# Side-chain edits at the interface between an antibody Fv and a HicB-like antitoxin

The target is a HicB-like antitoxin domain-containing protein from Enterocloster bolteae, and the binder is an antibody Fv made of VH and VL chains.

Target sequence: MTFTYPAVFTPHKNDKGYHVTFPDLQCCEADGPDLEDAVEHAREAAYNWLYLEIEEKTFEFPPQTHMEDIRLEEGEFLKHIMVTVKLLPDND

Starting design: VH: EVQLVESGGGLVQPGGSLRLSCAASGFRFRKYAIHWVRQAPGKGLEWVASIITLRGETYYADSVKGRFTISADTSKNTAYLQMNSLRAEDTAVYYCARGSLFYASHNLFDYWGQGTLVTVSS VL: DIQMTQSPSSLSASVGDRVTITCRASQSIDYKLAWYQQKPGKAPKLLIYSADRLQSGVPSRFSGSRSGTDFTLTISSLQPEDFATYYCQQDYSSSATFGEGTKVEIK

Numbering runs sequentially along each chain. Binder residues always carry a VH or VL label, and unlabelled residues belong to the target.

The site has three parts. A helical face presents Asn48, Trp49, Tyr51 and Leu52 beside the acidic Glu53, Glu55 and Glu56. A strand surface carries His19, Glu29 and Asp31, and neighboring loops contribute His12, Asp15, Gly17, Cys27, Cys28 and Pro33. In the starting design, VH covers the helical face and the stretch around Cys28, while VL covers the strands and the other loop residues.

All structures and outcomes described here are model predictions that no experiment has tested.

## Variant 1

VH Lys31Arg + VH Leu54Arg is computed to be favorable relative to the starting design and becomes the best design so far. In CDR-H1, VH Arg31 keeps the lysine's salt bridge to Glu53 and its contact with Leu52, and it also reaches Trp49. In CDR-H2, VH Leu54 only grazes the helix, whereas the arginine lies against Leu52 and pairs with Glu55. Long, positive side chains plausibly suit a hydrophobic patch bordered by glutamates, although the gain cannot be assigned to either edit.

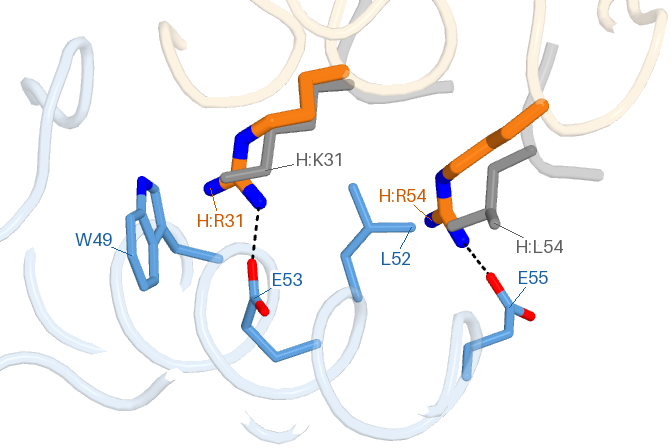
VH Lys31Arg + VH Leu54Arg beside Trp49, Leu52, Glu53 and Glu55, with old side chains in gray, new ones in orange and target residues in blue. Dashes in these pictures mark polar contacts in a single prediction; the text goes by what most predictions agree on, which may be fewer bonds.

## Variant 2

VH Arg30Gly + VL Tyr31Lys is computed to be strongly unfavorable and is discarded. Glycine removes the salt bridge from VH Arg30 to Glu56. VL Tyr31 rests against His12, Asp15 and Gly17 and hydrogen bonds to Asp15, while the lysine merely brushes His12. Contacts with His19 are lost elsewhere too. Both chains give up interactions, so either edit could account for the decline.

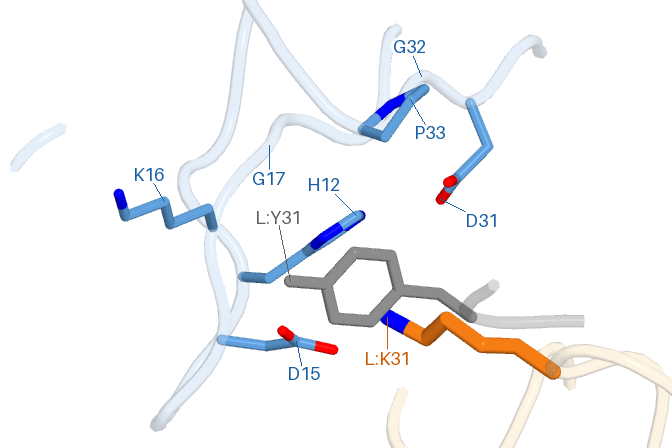
VL Tyr31Lys near target His12, Asp15, Gly17 and Pro33.

## Variant 3

VH Ser100Asn is computed to be roughly neutral, so the serine stays. Both side chains hydrogen bond from CDR-H3 to the backbone of Cys27, which suggests that either small polar residue can fill this role. Added contacts with Ala30 and Pro33 elsewhere bring no clear benefit.

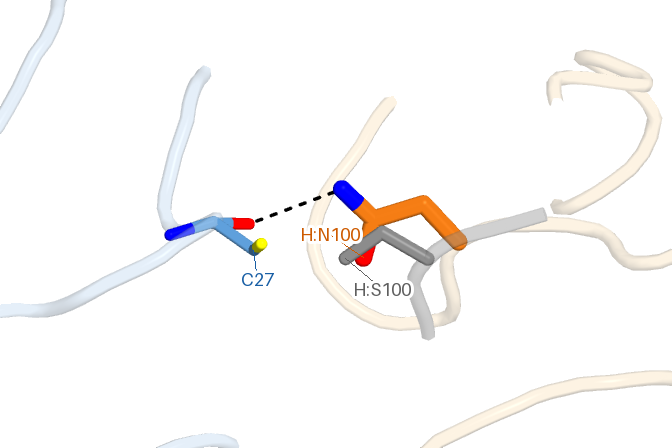
VH Ser100Asn beside target Cys27.

## Variant 4

The pair VH Arg54Phe + VH Leu101Arg is computed to be unfavorable and is not kept. VH Phe54 trades the Glu55 salt bridge for packing against Tyr51, Leu52 and Glu55. VH position 101 has no stable target contact before or after the edit, but its neighbors suffer. VH Ser100 loses its bond to Cys27, and VH Phe102 loses its Cys28 contact and its backbone bond to Glu29. The new arginine may disturb CDR-H3, though its effect is not isolated.

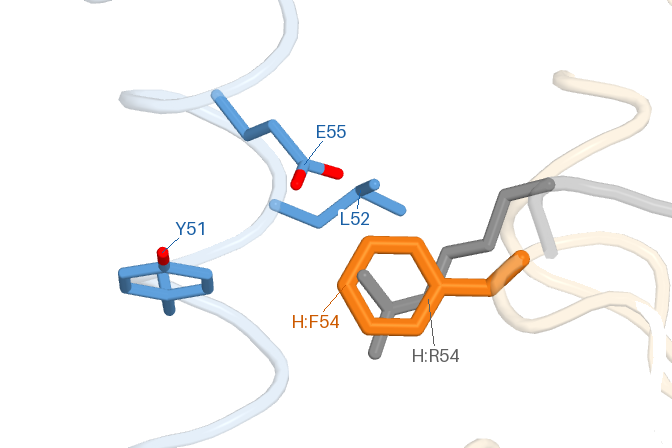
VH Arg54Phe with target Tyr51, Leu52 and Glu55.

## Variant 5

VL Ser50Thr is computed to be favorable and joins the best design so far. In CDR-L2, the serine hydrogen bonds to both His19 and Asp31. Threonine keeps the His19 bond and contact but meets Asp31 through packing instead. Its extra methyl group probably fits the strand surface well enough to outweigh the lost bond and a lost contact between VH Tyr103 and His19.

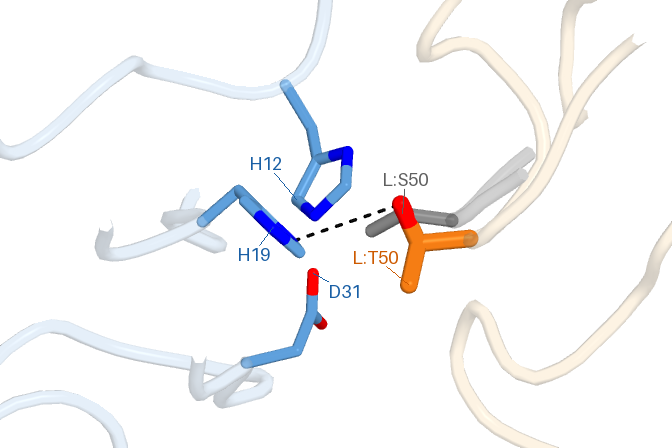
VL Ser50Thr among target His12, His19 and Asp31.

## Variant 6

The double reversion VH Arg31Lys + VL Thr50Ser is computed to be unfavorable, and the arginine and threonine are retained. VH Lys31 still pairs with Glu53 but lacks the arginine's contact with Trp49 and its bond to that residue's backbone. VL Ser50 regains the Asp31 hydrogen bond at the expense of packing. Undoing variant 5 could explain the outcome by itself, so the separate value of VH Arg31 is uncertain.

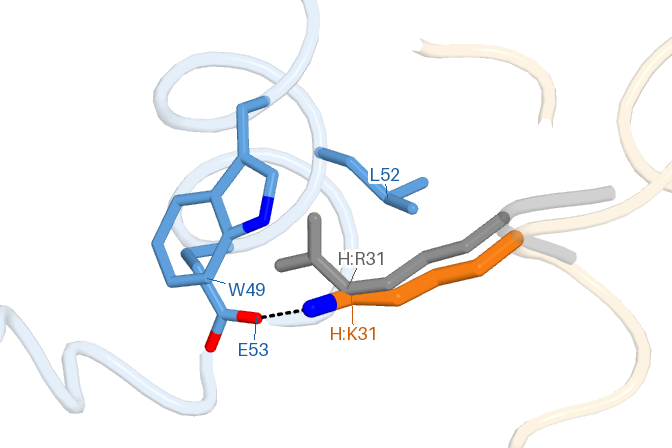
VH Arg31Lys beside target Trp49, Leu52 and Glu53.

## Variant 7

For VH Tyr32Asn + VL Tyr49Ala, the computed effect is strongly unfavorable, and neither edit is kept. VH Tyr32 has only a glancing contact with Cys27 to lose. The framework residue VL Tyr49, however, lies against His19 and Glu29 and hydrogen bonds to Glu29, none of which alanine reproduces. VL Thr50 also loses its hold on His19. Removal of the VL ring therefore seems the likelier cause.

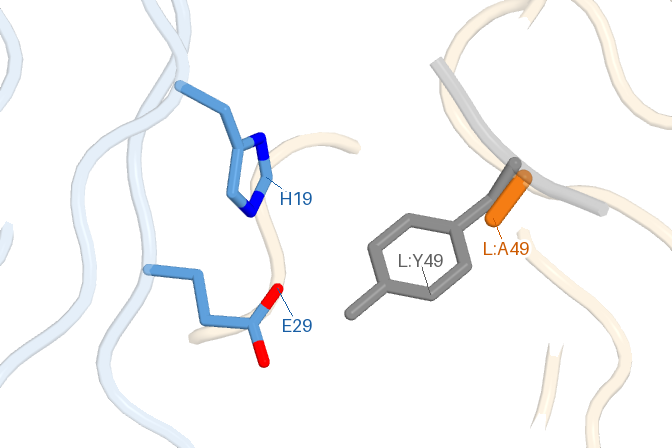
VL Tyr49Ala with target His19 and Glu29.

## Variant 8

VL Asp30Leu + VL Tyr31Phe is computed to make little difference and is not adopted. VL Leu30 touches Pro33 more lightly than the aspartate does. VL Phe31 loses the hydrogen bond to Asp15 but keeps the ring against His12, Asp15 and Gly17. The ring appears to matter more than the hydroxyl, although a new bond from VL Asp52 to the Lys13 backbone may offset a loss.

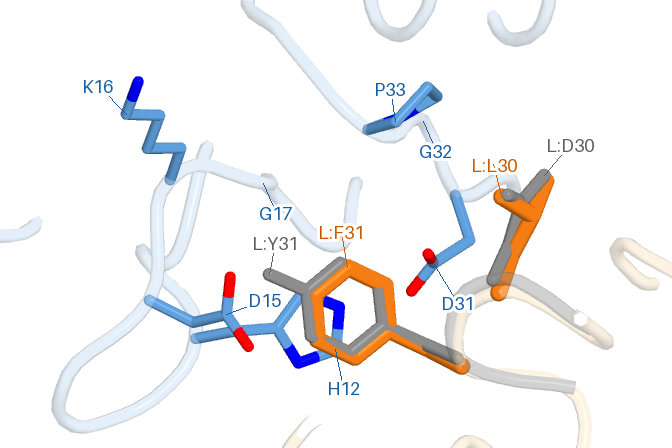
VL Asp30Leu + VL Tyr31Phe near target His12, Asp15, Gly17 and Pro33.

## Variant 9

VH Ile34Met + VH Arg54Phe is computed to be favorable, and both edits enter the best design so far. VH Phe54 gives up the Glu55 salt bridge and sets its ring against Tyr51 and Leu52. Elsewhere, VL Arg53 gains a salt bridge to Glu29. Neither residue at VH position 34 contacts the target consistently, so any contribution there is presumably indirect. Because variant 4 also contains VH Phe54, this outcome casts further suspicion on that variant's VH Leu101Arg.

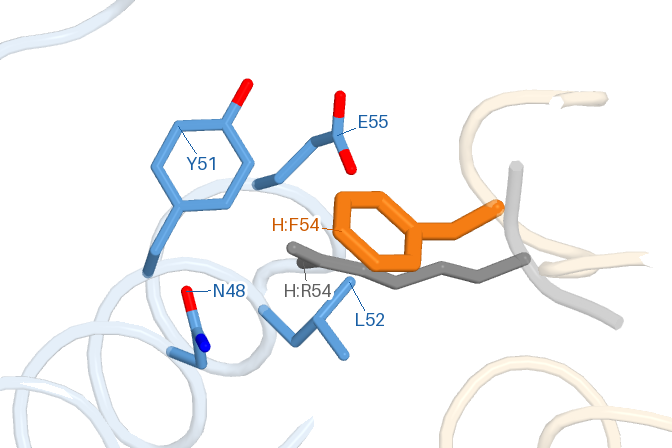
VH Arg54Phe beside target Asn48, Tyr51, Leu52 and Glu55.

## Variant 10

On its own, VH Phe54Lys is computed to be unfavorable, so phenylalanine remains. Lysine keeps the Leu52 contact and restores a salt bridge to Glu55, but it loses Tyr51. This suggests that covering the hydrophobic patch is worth more here than a charge pair, which must compete with water.

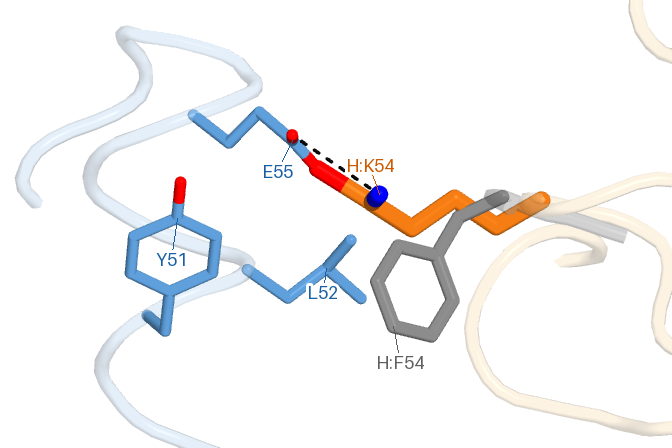
VH Phe54Lys with target Tyr51, Leu52 and Glu55.

## Variant 11

VH Arg55Tyr + VH His106Tyr is computed to be about neutral and is not carried forward. VH Tyr55 skims Asn48 and Tyr51, where the arginine has no lasting contact, and VH position 106 engages the target with neither side chain. VH Phe54 adds a contact with Glu55. Both edited positions seem peripheral to the interface.

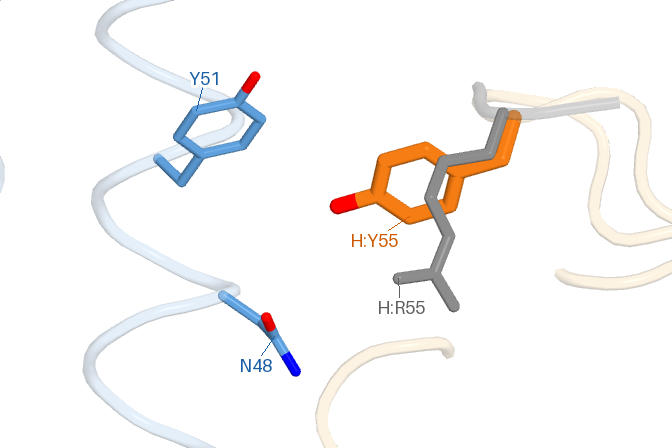
VH Arg55Tyr near target Asn48 and Tyr51.

## Variant 12

Together, VH Ser100Asn + VL Arg53Leu are computed to be unfavorable and are set aside. VH Asn100 again preserves the bond to Cys27. VL Leu53 still touches His19 but cannot replace the arginine's salt bridge to Glu29. Nearby, VL Tyr49 loses its packing against Glu29, and VL Thr50 loses its bond to His19. Since the VH edit alone is neutral in variant 3, the VL edit is probably responsible.

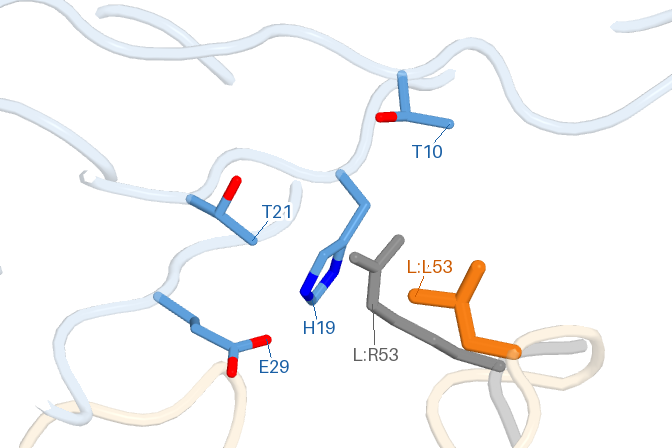
VL Arg53Leu among target Thr10, His19, Thr21 and Glu29.

## Variant 13

VH Leu101Arg + VL Thr50Ser is computed to be strongly unfavorable, leaving the best design so far unchanged. VL Ser50 again exchanges packing for a hydrogen bond to Asp31. VH Arg101 finds no stable partner, and the backbone bond between VH Phe102 and Glu29 disappears, as in variant 4. The VL Arg53 salt bridge and the contact of VL Tyr31 with Pro33 also go. A disturbed CDR-H3 may be compounding the cost of the serine.

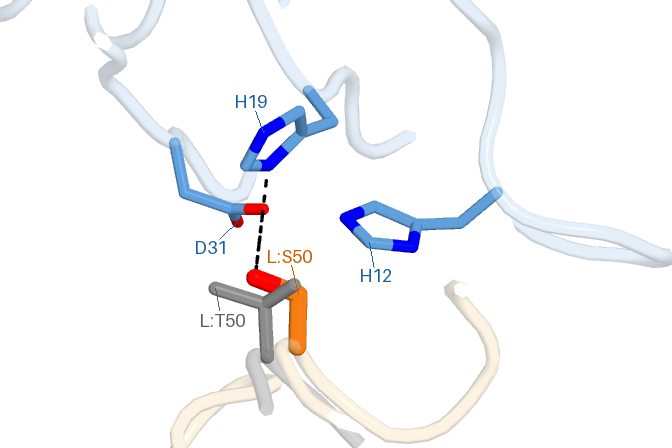
VL Thr50Ser beside target His12, His19 and Asp31.

## Variant 14

The single edit VL Tyr31Asp is computed to be strongly unfavorable and is dropped. The tyrosine spans His12, Asp15, Gly17 and Pro33 and hydrogen bonds to Asp15. The aspartate variant cannot be placed reliably, so its contacts are unknown. A reasonable inference is that it removes a broad ring surface while bringing negative charge close to Asp15 and Asp31.

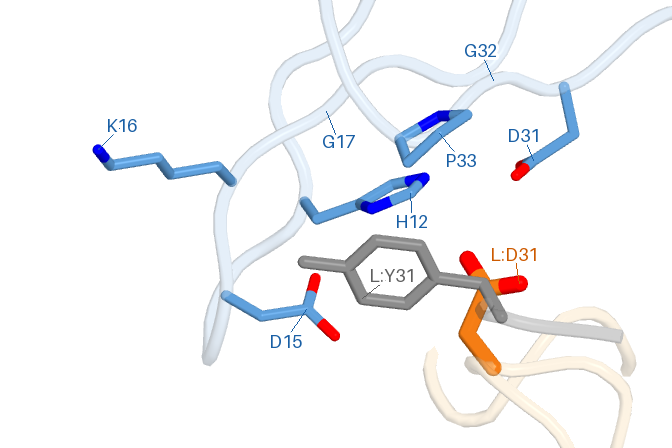
VL Tyr31Asp with target His12, Asp15, Gly17, Asp31 and Pro33.

## Variant 15

A strongly unfavorable effect is computed for VH Phe54Tyr + VL Thr50Arg, and neither is retained. VH Tyr54 keeps the Leu52 contact but loses Tyr51. VL Arg50 gains a salt bridge to Asp31 and loses the hydrogen bond to His19, while CDR-L1 loses contacts with Gly17 and Pro33. The arginine may be too bulky for a spot that suits threonine, but the two edits cannot be separated.

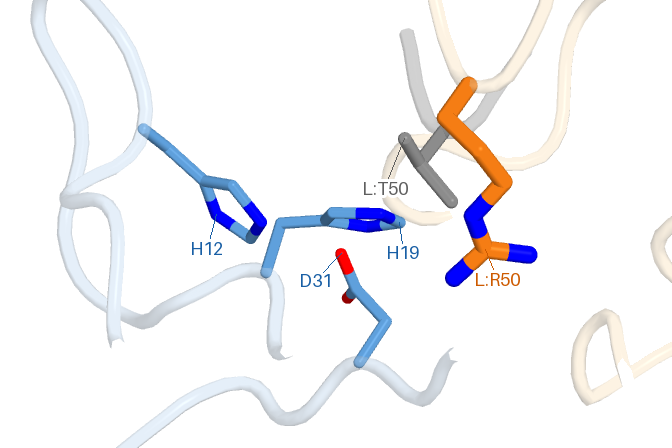
VL Thr50Arg among target His12, His19 and Asp31.

## Variant 16

VH Phe102Tyr + VL Asp52Asn is computed to be strongly unfavorable and is discarded. VH Phe102 nestles among Cys28, Asn48, Trp49 and Leu52, with its backbone bonded to that of Glu29. Tyrosine retains only the Trp49 contact, perhaps because its hydroxyl fits poorly there. VL Asn52 loses the aspartate's hydrogen bond and packing with His12, and CDR-L1 again loses Gly17 and Pro33. Either edit could be costly.

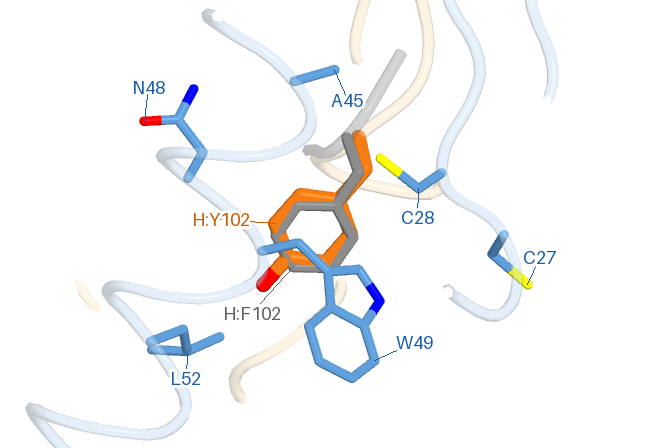
VH Phe102Tyr near target Cys28, Asn48, Trp49 and Leu52.

## Variant 17

With VH Arg31Asn + VH Leu101Ile, the computed outcome is unfavorable, and the best design so far stands. The short, neutral VH Asn31 loses Trp49 and the Glu53 salt bridge and only grazes Leu52. VH Ile101 adds no more than faint contacts with Asn48 and Leu52. VL interactions with His19, Glu29 and Pro33 are also lost. The result is consistent with a preference for a long, positive residue at VH position 31, without isolating it.

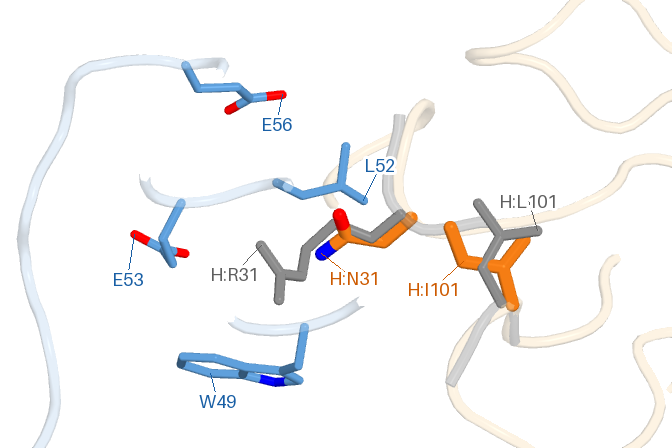
VH Arg31Asn + VH Leu101Ile beside target Trp49, Leu52, Glu53 and Glu56.

## Variant 18

VH Phe54Leu + VH Phe102Leu is computed to be roughly neutral and is not adopted. VH Leu54 loses Tyr51 and only brushes Leu52 and Glu55. VH Leu102 rests against Glu29, without the phenylalanine's helix contacts or backbone bond. New contacts may compensate: VH Arg30 meets Leu52, VH Arg55 bonds to Asn48, and VH Tyr103 shifts from Glu29 to His41. Even so, the contacts do not fully explain why losing both rings costs so little.

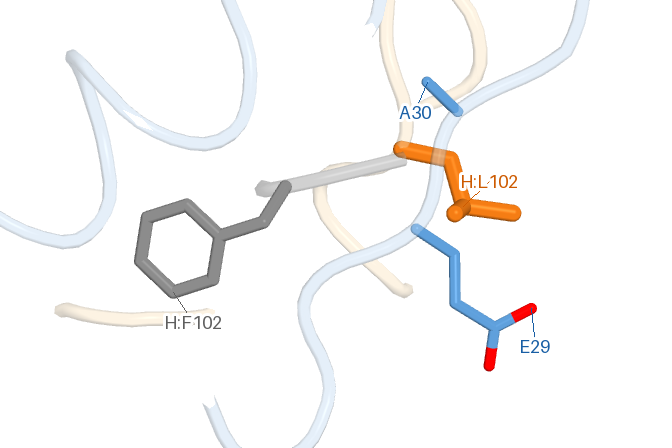
VH Phe102Leu near target Glu29 and Ala30, with the old binder superimposed on the new pose.

## The overall best design

The best design is variant 9, which differs from the start by VH Lys31Arg + VH Ile34Met + VH Leu54Phe + VL Ser50Thr. It is computed to be far more favorable than the starting design, and its interface is predicted with confidence.

Final sequence: VH: EVQLVESGGGLVQPGGSLRLSCAASGFRFRRYAMHWVRQAPGKGLEWVASIITFRGETYYADSVKGRFTISADTSKNTAYLQMNSLRAEDTAVYYCARGSLFYASHNLFDYWGQGTLVTVSS VL: DIQMTQSPSSLSASVGDRVTITCRASQSIDYKLAWYQQKPGKAPKLLIYTADRLQSGVPSRFSGSRSGTDFTLTISSLQPEDFATYYCQQDYSSSATFGEGTKVEIK

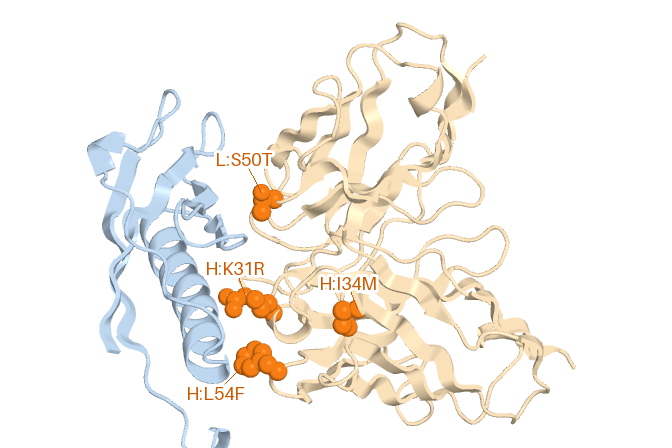
The final complex, with the target in pale blue, the binder in pale orange and side chains that differ from the start as orange spheres.

## What this target wants from a binder

On the helical face, the predictions favor positive side chains around a hydrophobic center. VH Arg28, VH Arg30 and VH Arg31 pair with the cluster of Glu53, Glu55 and Glu56, while phenylalanine is preferred to lysine at VH position 54, over Tyr51 and Leu52. In CDR-H3, serine or asparagine at VH position 100 holds the Cys27 backbone, and VH Phe102 bridges helix and strand. Leucines at VH positions 54 and 102 are tolerated together, so hydrophobic character may matter more there than aromaticity.

On the strands and loops, the predictions favor an aromatic ring at VL position 31 and threonine at VL position 50, both supported by single edits. Paired edits also point to keeping VL Tyr49 and VL Arg53 against His19 and Glu29, and possibly VL Asp52 against His12.

The predictions argue against charged replacements for VL Tyr31 and against shortening the CDR-H1 arginines or VL Tyr49. Arginine at VH position 101 or VL position 50, and tyrosine at VH position 54 or 102, also warrant caution, though each appears only alongside another edit. On this acidic site, an added salt bridge is not enough to improve predicted binding when it comes at the cost of good packing.